# Substitutions in a minibinder against a DUF1934 protein

The target is a DUF1934 domain-containing protein from Bacillaceae.

Target sequence: MSNQVLNVDISVDTEIKDPNGTEEVISRQEKGSYIQRGSLHLIKYKEEMEEVGVVHTTVIITGEKITLKREGPVKMHQVFRIGANTESIYRHPYGQFRMETRTNRMEYYKGEGNRSGKIFIQYEVVLNEDEPREHTLEMKFKEEDA

Starting minibinder sequence: MSDEPVDIKIYRLGNGKYEIEIRVKYNKDNKEEIIKEVVETALKALKENKGQTIELIDALFSKVAKVIKEIRESD

Modelled complex:
């Protein structure tokens, strides 16, 4: 019954490939918290979205499932599960968008001393029945220095 | 040459960034009609844009929210 709360530095790097070979790399650095309650692991951070306000992001890691939630002025509930095609609705103030996620690879590693960790996910996303786009997400967290 | 009251252009800047240009014509009597047309035009522009991403949706609809605020606050 492990319980742990850490203040962490978080890096998120996402590579997105179009079917035509075009690549985009999106990098973000945030401060947040890592929370462990038994086998449940949470990473929480905030991001400010221009003109719509603060979005609260929670990454929920359980067993063979990772869930990414964005809440506030937008609402998203994206589920990653190996071999599954999952659906969710992305809700924006003036629109709703269907998202399909097919997860090809998903890994979660804890660093030595349990003060850091890494999530790695390879997946395809289809938005509103558009063409699939391949994503490679790497999220790292480590305890803030004092 | 279009004289439509709402026009939206999307420019891809790379690395998940976009420039969104929204032009609107309205008066005090048709603000809410034009607001609805802005939303409808944005949805159409998104459907016509190949390679939809969360980043495009965020950029486009954040700009929509800004424009709607400006319309409602205008005299």
């Amino acid at each position: 019954m492990s319980n742990q709360v850490l203040n962490v530095d978080i890096s998120v790097d996402t590579e997105i490939k179009d079917p035509n070979g075009t690549e985009e790399v999106i990098s973000r650095q945030e401060k947040g918290s890592y929370i462990q309650r038994g086998s449940l692991h949470l990473i929480k951070y905030k991001e400010e979205m221009e003109e719509v306000g603060v979005v609260h992001t929670t990454v929920i890691i359980t067993g063979e499932k990772i869930t990414l939630k964005r809440e506030g002025p937008v609402k998203m509930h994206q589920v990653f599960r190996i071999g599954a095609n999952t659906e969710s609705i992305y809700r924006h103030p003036y629109g709703q968008f269907r998202m399909e996620t097919r997860t090809n690879r998903m890994e979660y590693y804890k660093g030595e001393g349990n003060r850091s960790g890494k999530i790695f996910i390879q997946y395809e996303v289809v938005l509103n029945e558009d063409e699939p786009r391949e994503h490679t997400l790497e999220m790292k967290f480590k305890e803030e220095d004092a | 040459m279009s004289d439509e009251p709402v026009d939206i252009k999307i420019y891809r800047l790379g690395n998940g960034k976009y420039e969104i240009e929204i032009r609107v014509k309205y008066n005090k009597d048709n603000k809410e009609e034009i607001i609805k047309e802005v939303v409808e035009t944005a949805l159409k522009a998104l459907k016509e844009n190949k390679g939809q991403t969360i980043e495009l949706i965020d950029a486009l609809f954040s700009k929509v929210a800004k424009v709607i605020k400006e319309i409602r606050e205008s005299d």

All structures and binding effects here are model predictions, and experiments might show something different.

## 1. N15R+T53S

The short version for N15R+T53S is likely worse binding than the starting design, which remains the template, the best design so far. In the binder's loops, Arg15 only grazes target residues 24 to 27, much as Asn15 does, and finds no salt bridge. Ser53 lacks threonine's methyl group and gives up packing against target Arg133. That loss may contribute, although the substitutions are not tested apart.

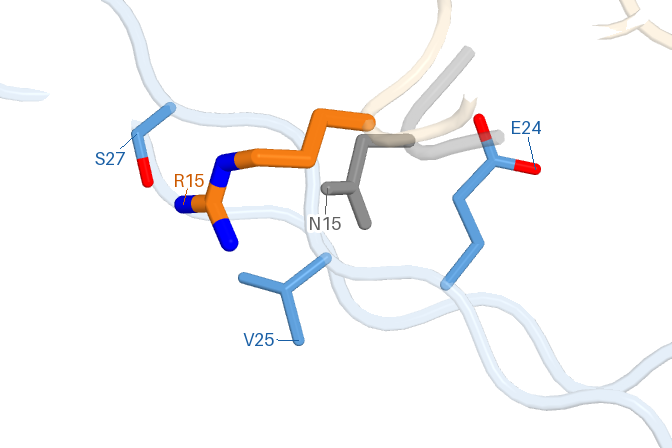
N15R beside target Glu24, Val25 and Ser27, with the old side chain gray, the new one orange and target residues blue. In every panel, a dashed line is a polar contact in that particular model; only those that persist from model to model count as bonds in the text.

## 2. T53V+I68F

The T53V+I68F design's engagement with the target likely fades. Replacing a hydroxyl with a methyl shifts binder residue 53 from target Arg133 to the nonpolar Ile16. In the binder's second helix, Phe68 meets target Tyr94 as Ile68 does, adding bulk without a new partner. Binder Gln52 and Asp58 also lose packing against target Asp130 and Tyr90, respectively, which may outweigh the gains.

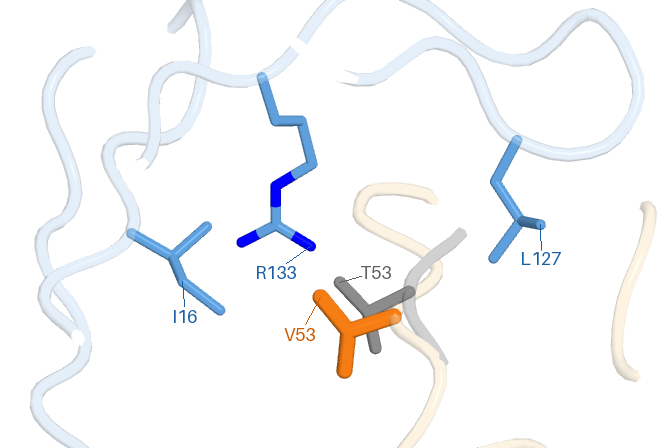
T53V with target Ile16, Leu127 and Arg133.

## 3. K50M+V64A+K66R

In the K50M+V64A+K66R design, predicted recognition of the target is far poorer. Shortening binder Val64 to alanine removes its contact with target Tyr94, and loop residue 50 merely skims the target as either lysine or methionine. Binder Arg66 adds a salt bridge to target Glu51, but this ion pair apparently cannot offset the other changes, of which the lost hydrophobic contact is a plausible cost.

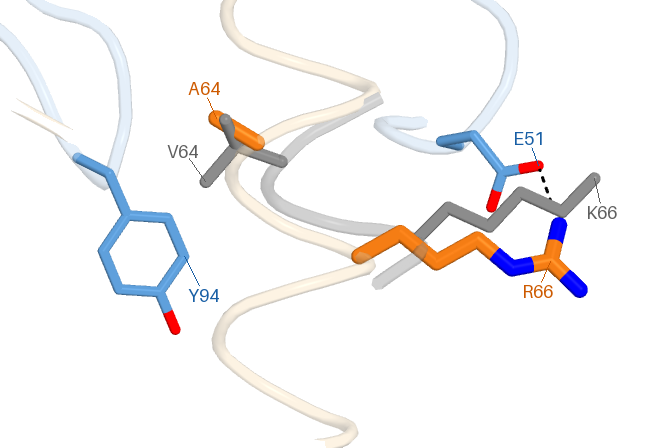
K66R and V64A with target Glu51 and Tyr94.

## 4. L43F+I54P+E55R

Should L43F+I54P+E55R be adopted, the target is expected to be held more weakly. Binder Ile54 nestles against target Tyr90, Met99 and Leu127, a hydrophobic patch that proline hardly reaches. Binder Arg55 trades packing on target Ile26 for a salt bridge to Glu47, but brings its positive charge near the target's Arg28 and Arg70. Either change could outweigh the contact that binder Phe43 adds with target Gly95.

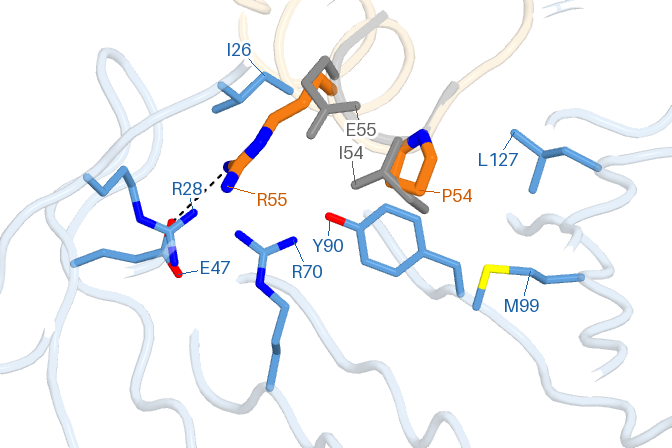
I54P and E55R among target Ile26, Arg28, Glu47, Arg70, Tyr90, Met99 and Leu127.

## 5. N15D+S62D

As a variant of the template, N15D+S62D is a stronger predicted binder. Binder Ser62 only brushes the target's Met49 to Val52 segment, whereas Asp62 settles against it and hydrogen-bonds to the backbone of Glu50, Glu51 and Val52. A carboxylate is a good acceptor for a loop's backbone amides, which may compensate for the like charge on target Glu50.

Binder Asp15 also gains a backbone partner, target Ser27, so the credit cannot be assigned to either aspartate alone. Both are carried forward in the new template.

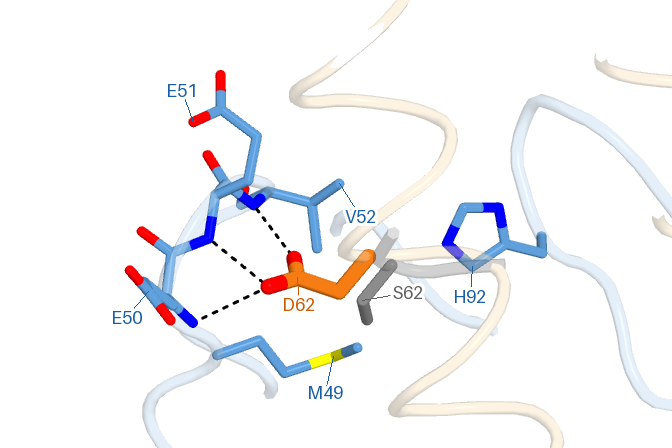
S62D with target Met49, Glu50, Glu51, Val52 and His92.

## 6. Q52F+I57N+K66R

For Q52F+I57N+K66R, the forecast is much worse binding. The binder can no longer be placed reliably on the target, so its new contacts are unknown. In the template, binder Ile57 lies against target Tyr90, Phe97 and Leu127, where a polar asparagine would presumably be costly to bury. The contacts of binder Gln52 and Lys66 with acidic target loops are also at stake.

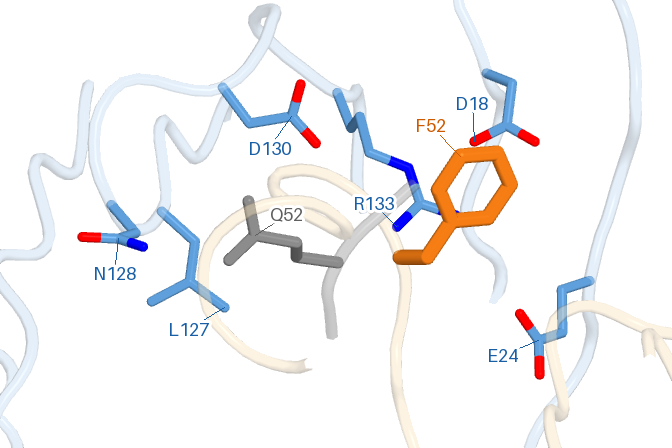
Q52F, with the variant laid onto the template's pose, near target Leu127, Asn128, Asp130 and Arg133.

## 7. D15L+Q52K+F61W

With D15L+Q52K+F61W, engagement with the target likely fades sharply. Binder Leu15 cannot keep the hydrogen bond to target Ser27. Binder Lys52 forms a salt bridge with target Asp130 but loses the backbone hydrogen bonds to Asp130 and Arg133. At binder position 61, the larger tryptophan keeps target His92 and Tyr94 while exchanging Phe97 for Tyr90. Each substitution surrenders an existing contact, and any could contribute.

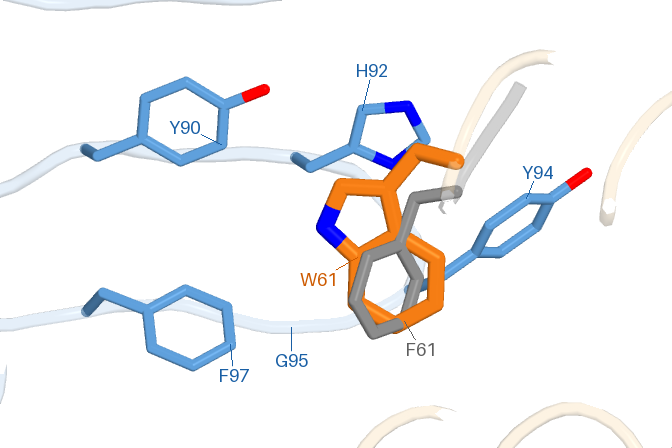
F61W with target Tyr90, His92, Tyr94 and Phe97.

## 8. G51K+Q52F+D62S

Modelled recognition is far poorer in the G51K+Q52F+D62S design. Back at binder position 62, serine retains only the hydrogen bond to the backbone of target Glu50. Binder Phe52 leans on target Leu127 and Asn128 but lets go of Asp130, while binder Lys51 gains a salt bridge to target Asp18. The reduced hold on the target's Glu50 loop is probably part of the cost.

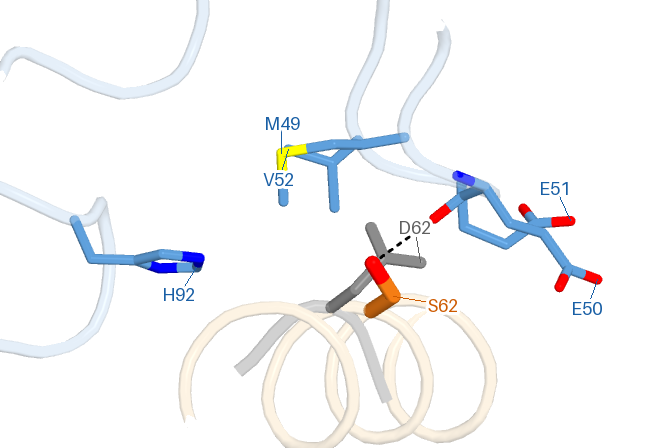
D62S beside target Met49 to Val52 and His92.

## 9. I68V+R72K

If I68V+R72K is adopted, the target is predicted to be held about equally tightly. The smaller binder Val68 still rests on target Tyr94, and binder residue 72 stays at the fringe of that ring with its charge preserved. This end of the second helix seems to tolerate conservative changes. The template stays as it is.

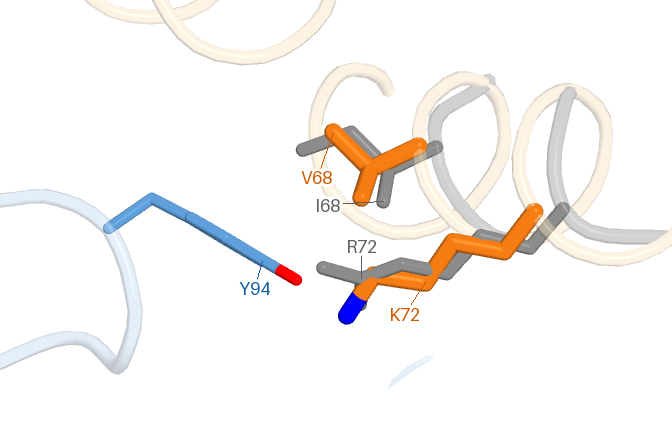
I68V and R72K with target Tyr94.

## 10. G16Y+D62H+A65K

Relative to the template, G16Y+D62H+A65K is computed to be a far weaker binder. Binder His62 keeps only Glu51 of the aspartate's target partners, suggesting that a bulky ring fits this loop poorly. Binder Tyr16 adds packing against target Ile16, Glu24 and Ile26, and binder Lys65 still meets target Tyr94. Elsewhere, however, binder Ile54 parts from target Met76 and Leu127, so the added surface may come at the expense of the central fit.

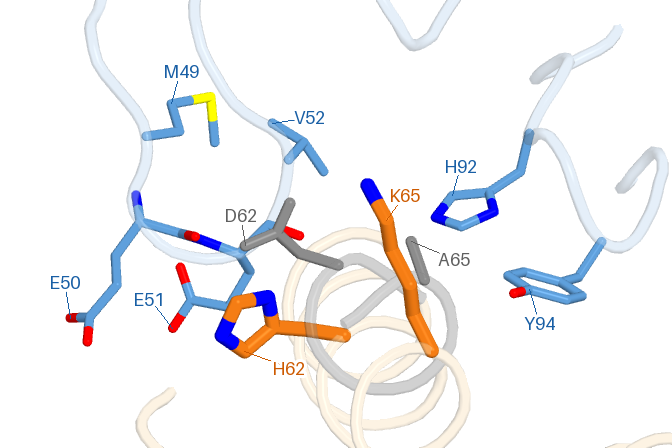
D62H and A65K with target Met49 to Val52, His92 and Tyr94.

## 11. G51D+D62E

In short, G51D+D62E likely binds much worse. Binder Glu62 keeps the charge but is a methylene longer, and it hydrogen-bonds to the target backbone only at Glu50. Reach therefore seems to matter more than charge here. Binder Asp51 loses glycine's backbone hydrogen bonds to target Asp130 and Arg133, so the design loosens at separate target loops at once.

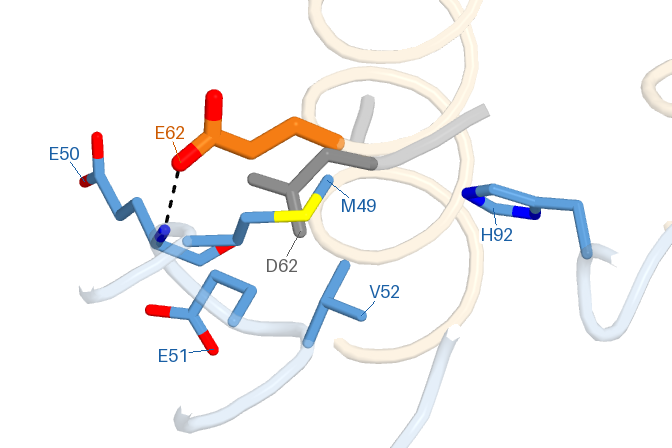
D62E with target Met49, Glu50, Glu51 and Val52.

## 12. G51N+Q52K+D58I

The G51N+Q52K+D58I design's engagement likely falls away steeply. Binder Asp58 forms a salt bridge with target Arg70 and a hydrogen bond with Tyr90. Isoleucine fits against target Met49, Val52, Val74 and Tyr90 but supplies neither polar bond, and may leave those groups covered without a partner. Binder Asn51 and Lys52 also lose the backbone hydrogen bonds to target Asp130, although the lysine pairs with its charge.

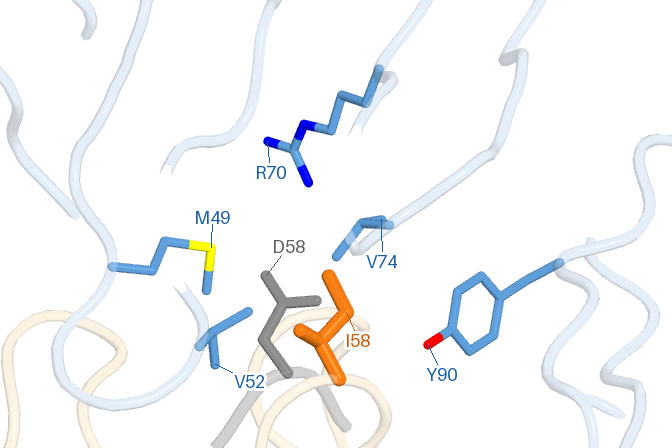
D58I among target Met49, Val52, Arg70, Val74 and Tyr90.

## 13. E55F+V64Y

In the E55F+V64Y design, recognition is predicted to be poorer. The local contacts do not explain this, since binder Phe55 adds target Thr14 and Ile16, and binder Tyr64 gains a hydrogen bond to target His92. The larger rings may shift the binder, as its Ile54 leaves target Leu127 and its Gly51 and Gln52 lose some backbone hydrogen bonding.

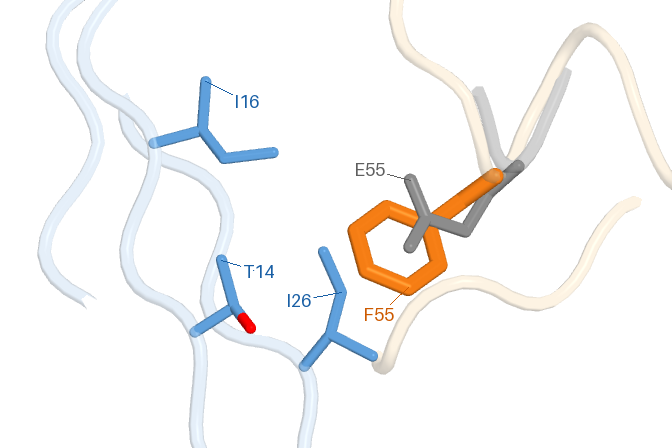
E55F with target Thr14, Ile16 and Ile26.

## 14. K36R+Q52F+D62S

Adopting K36R+Q52F+D62S is expected to loosen the hold on the target. Binder residue 36 makes no lasting contact in either form. Binder Ser62 again keeps only its bond to target Glu50, and binder Phe52 gains packing but loses the backbone hydrogen bonds to target Asp130 and Arg133. Design 8 shares Q52F+D62S and fares worse still, hinting that its G51K is a burden despite the salt bridge.

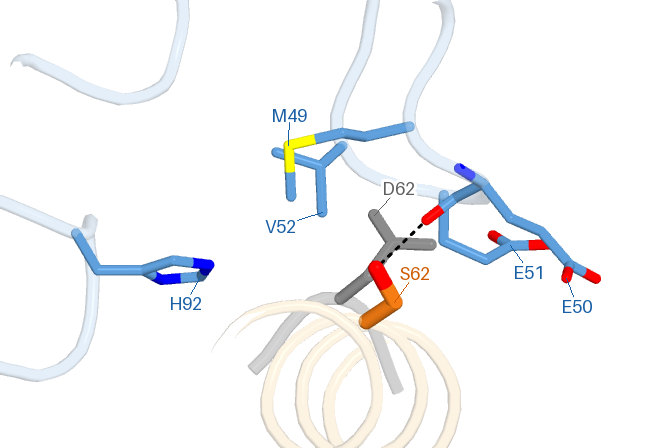
D62S with target Met49, Glu50, Glu51, Val52 and His92.

## 15. Y18F+I54K

Against the template, Y18F+I54K is a much weaker predicted binder. Binder Lys54 still lies along target Met76 and Tyr90, but loses Met99 and Leu127 and carries a positive charge toward target Arg70. Binder Phe18 gives up only a glancing contact with target Glu24. The charge in a hydrophobic patch is thus the likelier cause, and design 4 likewise suggests that this patch needs filling.

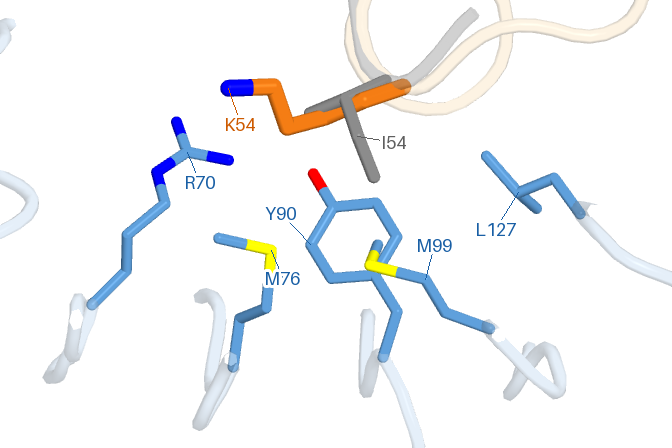
I54K among target Arg70, Met76, Tyr90, Met99 and Leu127.

## 16. L43T+L46F+I57L

L43T+L46F+I57L is predicted to strengthen binding to the target. In the binder's first helix, Phe46 keeps target Phe97 and extends to Leu127, while the smaller Thr43 still touches Phe97. Binder Leu57 releases target Leu127 but retains Tyr90 and Phe97, and binder Lys47 now reaches target Asn128.

The pattern suggests a joint repacking around target Phe97 that outweighs some lost backbone hydrogen bonding at binder Gly51 and Gln52. All three substitutions join the template.

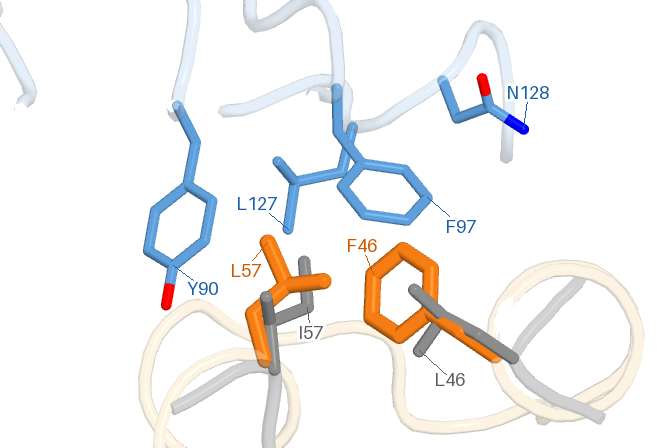
I57L and L46F with target Tyr90, Phe97, Leu127 and Asn128.

## 17. L57V+D62N+A65V

The short version for L57V+D62N+A65V is likely no change, and the template is kept. Binder Val57 preserves the contacts with target Tyr90 and Phe97. Binder Asn62, similar in size to aspartate, bonds to the target backbone only at Glu50, but sheds the charge repulsion and gains a hydrogen bond to target His92. Binder Val65 adds packing against target Glu51 and Val52. Gains and losses appear to balance.

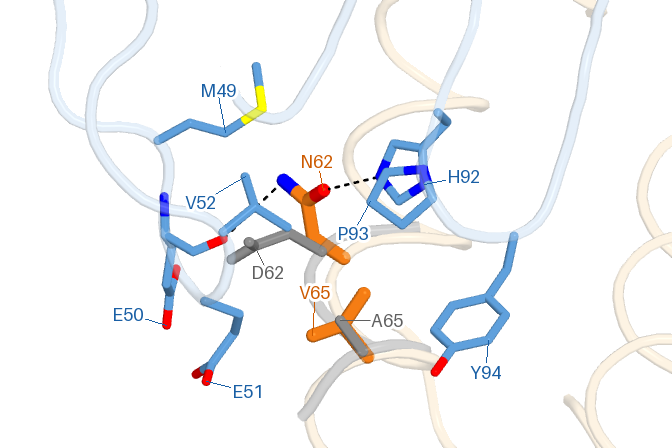
D62N and A65V with target Met49 to Val52 and His92 to Tyr94.

## 18. G51Y+Q52K

The G51Y+Q52K design's engagement likely remains steady, and neither substitution is carried forward. Binder Tyr51 finds target Thr22, while binder Lys52 pairs with target Asp130 at the price of approaching the positive Arg133. In this template binder Gly51 has already lost its backbone hydrogen bonds, which may explain why replacing it is tolerated here.

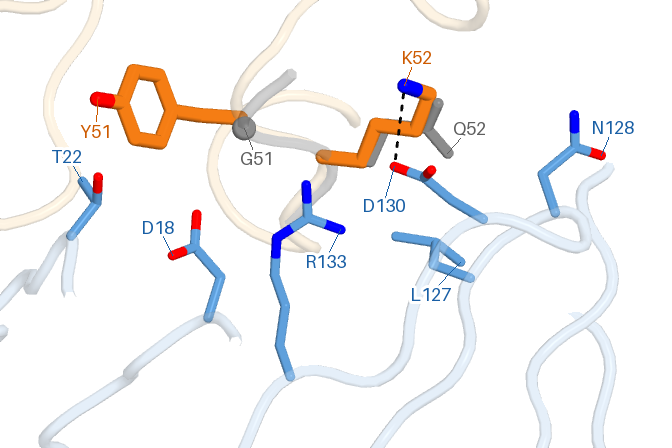
Q52K and G51Y near target Thr22, Asp130 and Arg133.

## What the target asks of a binder

The best predicted binder is design 16, which differs from the start by N15D+L43T+L46F+I57L+S62D and has a confidently modelled interface.

Final sequence: MSDEPVDIKIYRLGDGKYEIEIRVKYNKDNKEEIIKEVVETATKAFKENKGQTIELLDALFDKVAKVIKEIRESD

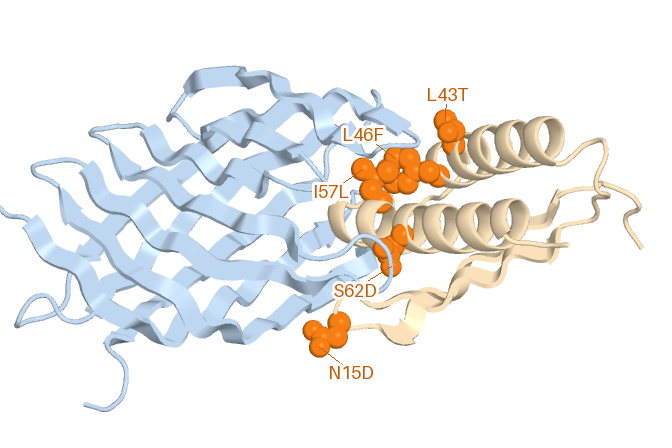
The final complex, with the target pale blue, the binder pale orange and the side chains that differ from the start as orange spheres.

The predictions favor a hydrophobic center over target Met76, Tyr90, Phe97, Met99 and Leu127. The binder supplies it with isoleucine at 54, an aliphatic residue at 57 and phenylalanine at 46 and 61, with threonine accepted at 43. Binder Val39, Phe61, Val64, Ala65 and Ile68 surround target Tyr94, and valine also serves at 68.

Around this center, they favor short polar side chains. Binder Asp58 pairs with target Arg70 and Tyr90, while binder Asp15 and Asp62 bond to the target backbone at Ser27 and the Glu50 loop, respectively. Asparagine at 62 is tolerated alongside L57V+A65V, whereas designs with serine, histidine or glutamate there fare worse.

The designs they disfavor put proline or lysine at binder position 54, asparagine at 57 or isoleucine at 58, or change Val64 to alanine or tyrosine. Since the substitutions come in groups, each of these preferences is an inference. Across the series, an added salt bridge or a larger ring seldom improves predicted binding when established packing or hydrogen bonds are lost in the same design.